# Substitutions in a minibinder against a Bacillales effector binding protein

The target is an integron-associated effector binding protein domain-containing protein from Bacillales.

Target sequence: MCKVVSKEFKAVVIKNKGLFKDYAGLVPEAAQSFLKHGHLVQHSSGLEVTIYEPKRGEDHLEGIFFVGYLVHEKPDTLPDGMEYIEVQHTYASIRGKGADMGGLYARLNNWIKEQGNTQDSADHYILEVYYPVENEDEDVEVYIPVKN

Starting binder sequence: SSEELRAAAARYLRYLKNPPASLDGFGDEEKREIRRAARELESSLRERVRSGSGTPEELEEEYSEFLEFVRRRRQ

Here is the predicted structure of the unmutated complex.
Amino acid sequence: MCKVVSKEFKAVVIKNKGLFKDYAGLVPEAAQSFLKHGHLVQHSSGLEVTIYEPKRGEDHLEGIFFVGYLVHEKPDTLPDGMEYIEVQHTYASIRGKGADMGGLYARLNNWIKEQGNTQDSADHYILEVYYPVENEDEDVEVYIPVKN
Amino acid sequence: SSEELRAAAARYLRYLKNPPASLDGFGDEEKREIRRAARELESSLRERVRSGSGTPEELEEEYSEFLEFVRRRRQ
């Protein structure tokens, strides 16, 4: 079920930059690097998050992405190489199985269009929040920033 | 622990099934090889969780070997 929600995310993350075409390797590598020291993150919810600069056209080849944990409040100290960020916006969101990520994005993008909304790709990020599910593949909640 | 192993496997399965980016820039043969290697790793990860065999460190090593396999084919 798709919905519109105004939401704030607090996270401790590693910031990365790279070519979108290389993300299949770069994102998992950054996640592995983050998790080596993720146990040191104060106030962690234990929920992993990936935060993406949206690709804004064929001429936009390189982007910023973040991998990390959502946190309940800003830590007093941070592990080396990590930073604290807050992002807030109005999002279109969908929750479903991580194994069907492509389907979730397709449904959410179609729903945004059907609602007469537009993705807000300038200066705002897409978020993926991962939820462990006992004895099942994980759930994911996708947040696409929208105008209005 | 078994919970740690399951959690580690879930993260690597996340990236194998729906990678954050496409395989743009690879030839058709390279794409086939990468997809086959990904399916083999997926099967291995699921079996380890099912049998309780292995450690998070071993899964990390296997995933890192897969990333290296992909990286070599980019060149």

All structures and outcomes here are computed predictions, not experimental measurements.

## p.Tyr15Trp/p.Glu60Leu/p.Glu68Ala

What happens when these three binder positions change together? Tyr15 rests against target Val27, Pro28 and Ala31, Glu60 meets target Gln32, and Glu68 has no lasting contact.

Predicted binding is improved, and this design becomes the incumbent, the basis for further substitutions. The binder shifts, with Trp15 covering target Tyr23, Ala24, Val27 and Pro28, and Leu60 meeting target Glu29 and Gln32. The larger ring may suit this hydrophobic patch, but no single substitution can be credited.

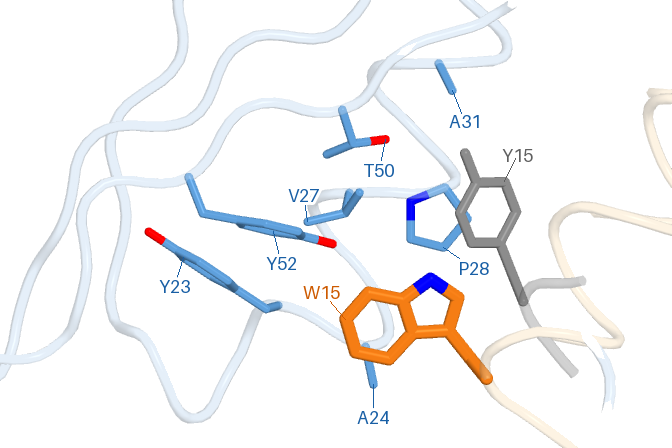
Binder p.Tyr15Trp, old side chain gray and new orange, with target residues including Tyr23, Val27 and Pro28 in blue. Throughout, dashed lines are the polar contacts of just the one model drawn; a bond that most other predictions lack is treated as absent in the text.

## p.Arg14Gln

Can glutamine replace binder Arg14, which forms salt bridges with target Glu48 and Glu138 and leans on target Tyr130?

The design ranks far below the incumbent and cannot be placed reliably on the target. Glutamine is shorter and uncharged, so it probably cannot satisfy this acidic site.

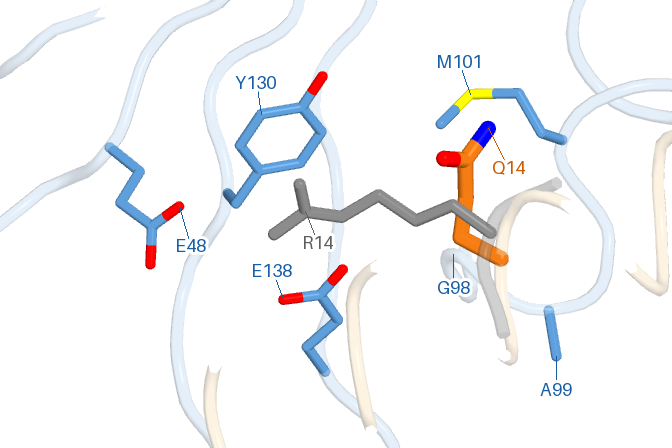
Binder p.Arg14Gln with target Glu48, Tyr130 and Glu138.

## p.Ala10Asp/p.Leu60Glu/p.Leu67Phe

How do two added acids and an aromatic ring fare? Binder Ala10 grazes target Glu138, Leu60 lies against target Glu29 and Gln32, and Leu67 meets target Ala24.

Predicted binding is greatly reduced, with no dependable model of the complex. The new carboxylates may repel target Glu138 and Glu29, though their effects cannot be separated from that of binder Phe67.

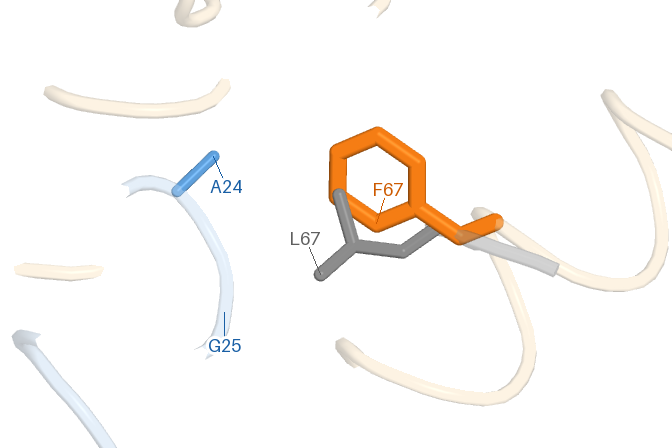
Binder p.Leu67Phe with target Ala24 and Gly25.

## p.Arg11Phe

What does phenylalanine do in place of binder Arg11, which touches target Ala31 and Leu35 and pairs with target Glu48?

It is predicted to be strongly deleterious, and the binder's placement becomes uncertain. A ring could suit the nonpolar neighbors, but losing the salt bridge probably outweighs that.

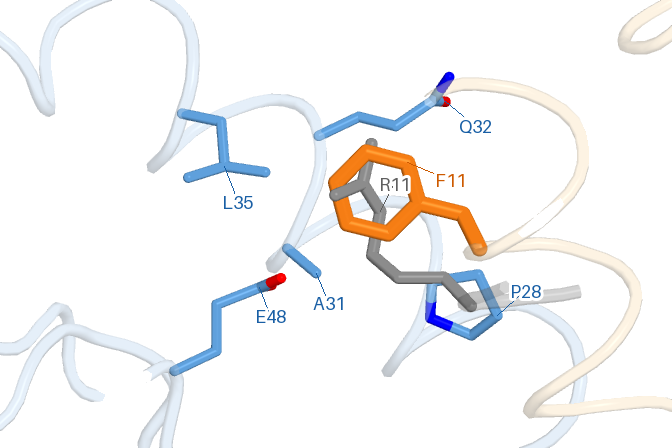
Binder p.Arg11Phe with target Ala31, Leu35 and Glu48.

## p.Pro56Ser

Does it matter if binder Pro56, in helix 3 and only brushing target Gln32, becomes serine?

The design ranks lower. Ser56 finds no stable partner, and the binder shifts: Trp15 loses target Tyr23 and Ala24, which binder Pro20 picks up. Proline's rigidity may help hold the incumbent's orientation.

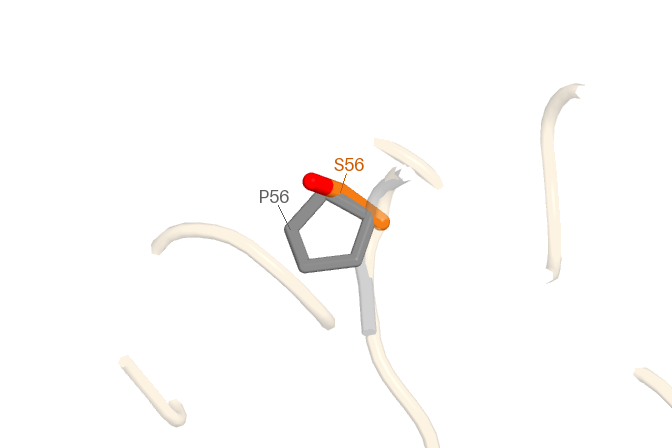
Binder p.Pro56Ser, with no target residue near enough to draw.

## p.Arg14Phe

Would an aromatic ring suit the site of binder Arg14, which lies against target Tyr130 while pairing with target Glu48 and Glu138?

This design scores far below the incumbent, and no trustworthy arrangement emerges. As with glutamine, the missing positive charge is a likely cause.

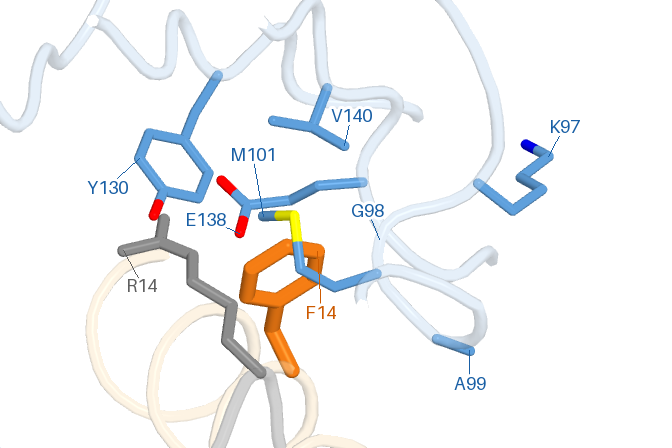
Binder p.Arg14Phe with target Met101, Tyr130 and Glu138.

## p.Pro19Val

What follows when valine replaces binder Pro19, which has no persistent contact with the target?

Predicted binding is improved, and Val19 is carried forward. It makes no lasting contact either. Binder Arg11 gains target Pro28, Arg14 gains target Gly98 but loses its bridge to target Glu48, and Asn18 leaves target Met101. Removing proline may let helix 1 settle differently, an indirect effect.

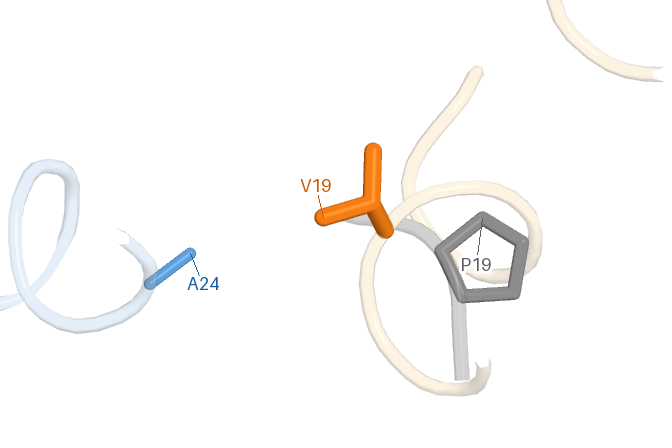
Binder p.Pro19Val with target Ala24.

## p.Tyr63Trp

How does a larger ring fare at binder Tyr63, which rests on target Ala24 and hydrogen-bonds to its backbone?

The substitution is predicted to be deleterious. Trp63 keeps the hydrogen bond but loses the packing, and binder Arg14 parts from target Gly98. The bulkier indole may fit less snugly against this helix.

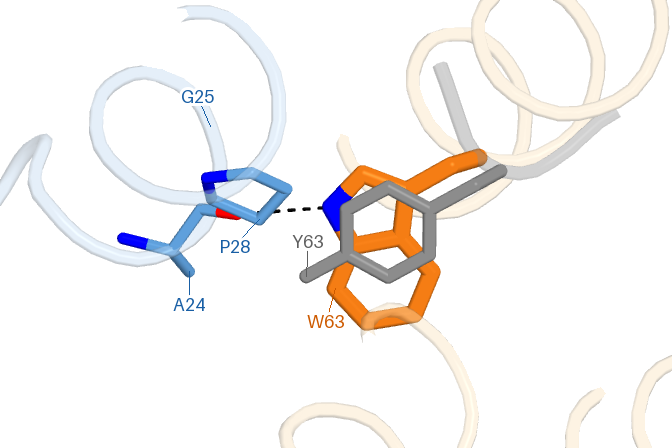
Binder p.Tyr63Trp with target Ala24, Gly25 and Pro28.

## p.Lys17Ile

Can isoleucine stand in for binder Lys17, which sits against target Ala99?

Predicted binding is reduced. Ile17 still meets Ala99, but binder Ala10, Arg11 and Arg14 lose target Glu138, Pro28 and Gly98 respectively, while Arg11 gains target Leu35. The branched side chain may nudge helix 1, or lysine's charge may suit this acidic target.

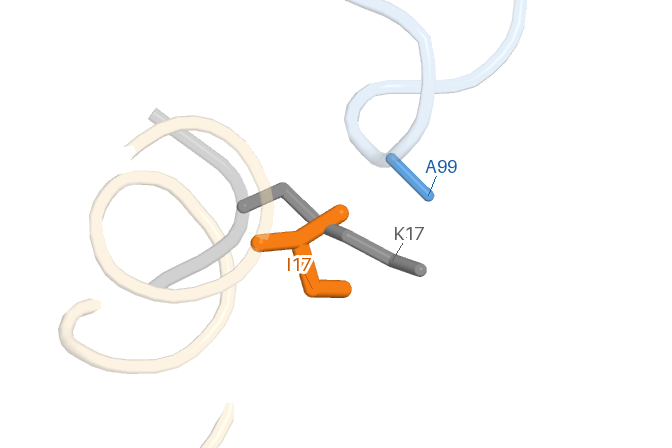
Binder p.Lys17Ile with target Ala99.

## p.Arg6Lys/p.Arg11Phe/p.Arg46Lys

What if three binder arginines change at once? Arg6 skims the target loop from Pro132 to Glu136, Arg11 touches target Pro28 and Ala31 and pairs with target Glu48, and Arg46 pairs with target Asp137.

The design ranks far lower. Neither lysine holds a contact, while Phe11 lies against target Pro28, Ala31, Leu35 and Glu48. Packing apparently cannot replace the lost charge pairs, consistent with p.Arg11Phe alone, though each substitution's share is unknown.

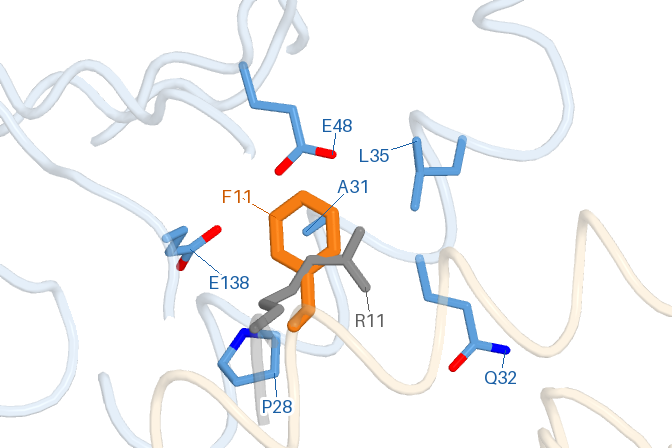
Binder p.Arg11Phe with target Pro28, Ala31, Leu35 and Glu48.

## p.Glu57Thr

Does threonine make a difference at binder Glu57, which lightly touches target Gln32 and Lys36?

Predicted binding is essentially unchanged, and the incumbent stays. Thr57 only grazes Gln32, suggesting that this peripheral position contributes little.

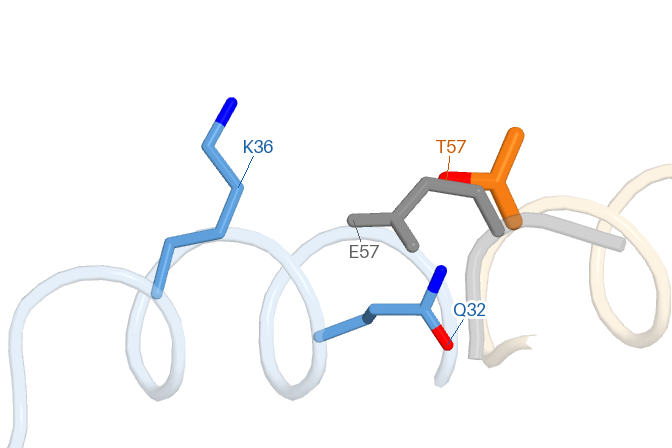
Binder p.Glu57Thr with target Gln32 and Lys36.

## p.Ala7Asn

What comes of placing asparagine at binder Ala7, which scarcely reaches target Glu48?

The design scores above the incumbent and replaces it. Asn7 hydrogen-bonds to the backbone of target Val133, and binder Arg6 settles against that residue. The amide probably anchors this loop, offsetting the loss of binder Arg46's salt bridge to target Asp137 and binder Pro56's backbone hydrogen bond to target Gln32.

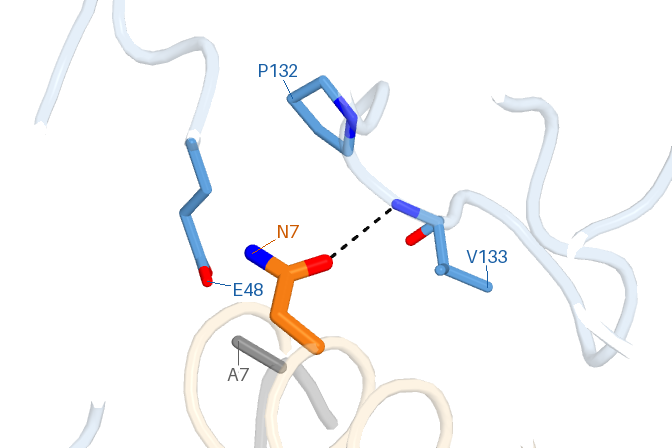
Binder p.Ala7Asn with target Glu48, Pro132 and Val133.

## p.Arg14Leu

Could leucine serve at binder Arg14, which now lies along target Gly98, Met101 and Tyr130 and pairs with target Glu138?

Predicted binding is sharply reduced, leaving no reliable binding geometry. Polar, aromatic and aliphatic replacements all rank far lower, suggesting that the site needs arginine's combination of reach and charge.

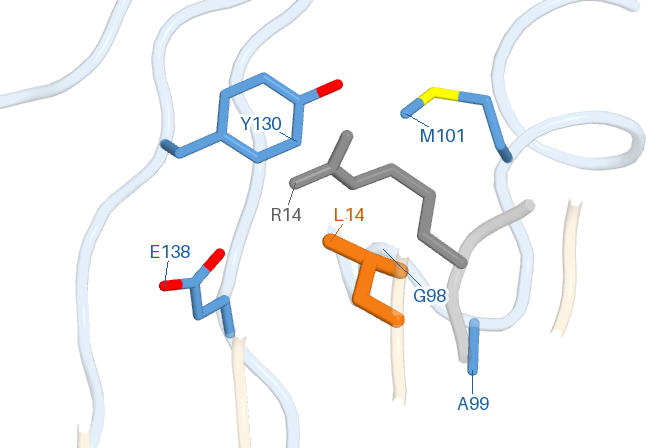
Binder p.Arg14Leu with target Gly98, Met101, Tyr130 and Glu138.

## p.Leu67Tyr

How does tyrosine compare with binder Leu67, which makes glancing contact with target Ala24 and Gly25?

The design ranks lower. Tyr67 presses against both and hydrogen-bonds to the backbone of target Lys21, and binder Arg46 regains target Asp137. However, binder Arg6 and Asn7 lose their hold on target Val133, which may cost more than the new contacts supply.

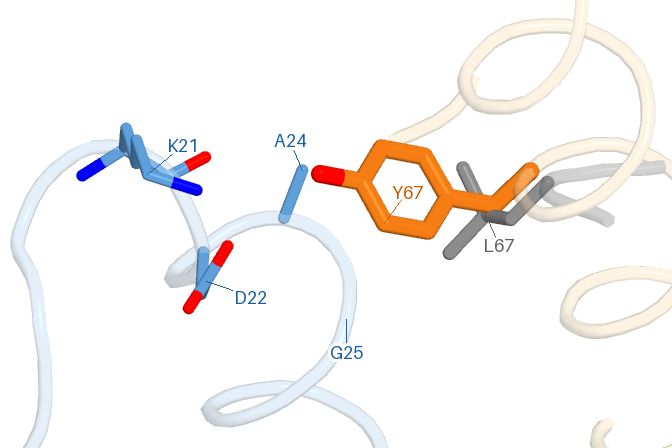
Binder p.Leu67Tyr with target Lys21, Ala24 and Gly25.

## p.Pro20Val

What is the effect of valine at binder Pro20, which has no sustained target contact in the incumbent?

The substitution is predicted to be beneficial and is kept. Val20 also lacks a stable partner, so the contacts do not explain the gain.

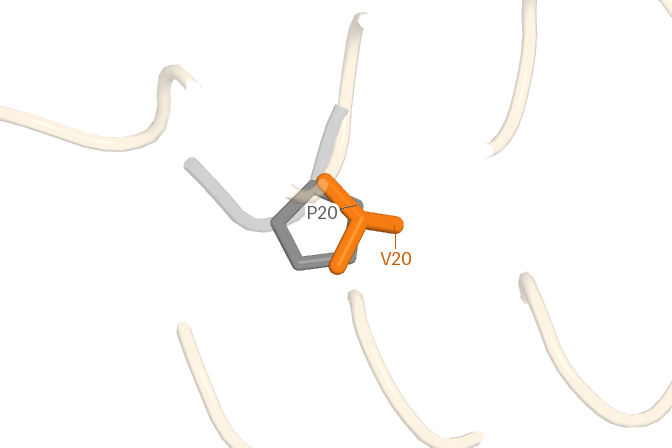
Binder p.Pro20Val, with no target residue near enough to draw.

## p.Glu57His

Does histidine alter anything at binder Glu57, which just brushes target Gln32?

The substitution is predicted to be about neutral and is not adopted. His57 keeps the same faint contact, probably too marginal to matter, as with threonine.

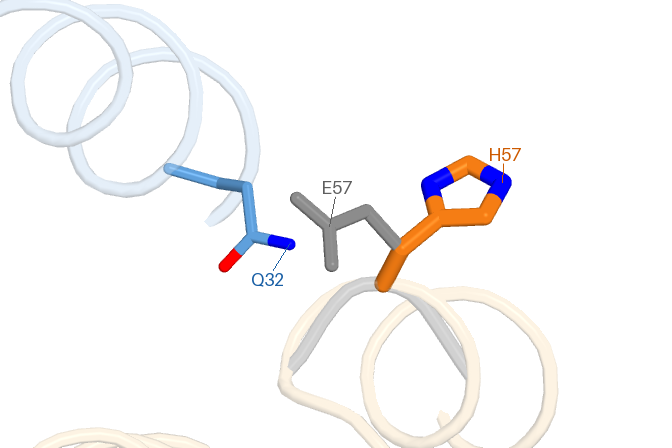
Binder p.Glu57His with target Gln32.

## What does this target want from a binder?

The best design carries p.Ala7Asn/p.Tyr15Trp/p.Pro19Val/p.Pro20Val/p.Glu60Leu/p.Glu68Ala. It ranks far above the start, and its interface is predicted with confidence.

Final binder sequence: SSEELRNAAARYLRWLKNVVASLDGFGDEEKREIRRAARELESSLRERVRSGSGTPEELLEEYSEFLAFVRRRRQ

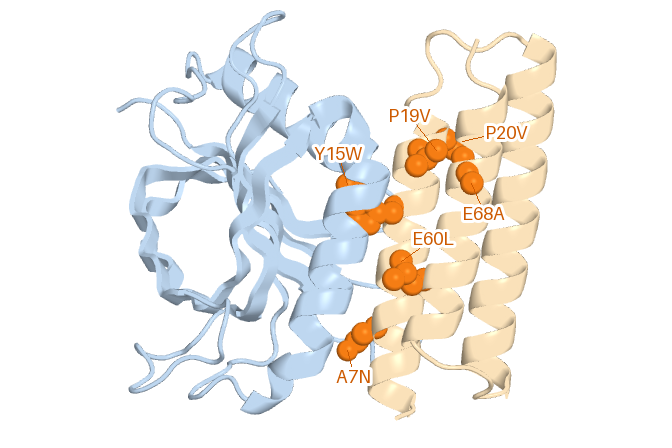
The final complex, with the target pale blue, the binder pale orange and the substituted side chains as orange spheres.

The predictions favor an interface carried mainly by binder helix 1, with long, positive side chains at Arg11 and Arg14 pairing with target Glu48 and Glu138. They also favor a hydrogen-bonding amide at Asn7, which joins Arg6 in holding the backbone of target Val133, and lysine over isoleucine at position 17. Binder Trp15 spreads a large ring over the target's hydrophobic patch from Tyr23 to Pro28, although its benefit is seen only together with Leu60 and Ala68. Valine is preferred to proline at binder positions 19 and 20, without lasting target contact.

On binder helix 3, the predictions favor keeping Pro56, Tyr63 and Leu67, while position 57 tolerates both replacements tried. They disfavor bulkier side chains at 63 and 67, possibly added acids at 10 and 60, and above all uncharged replacements for Arg11 or Arg14.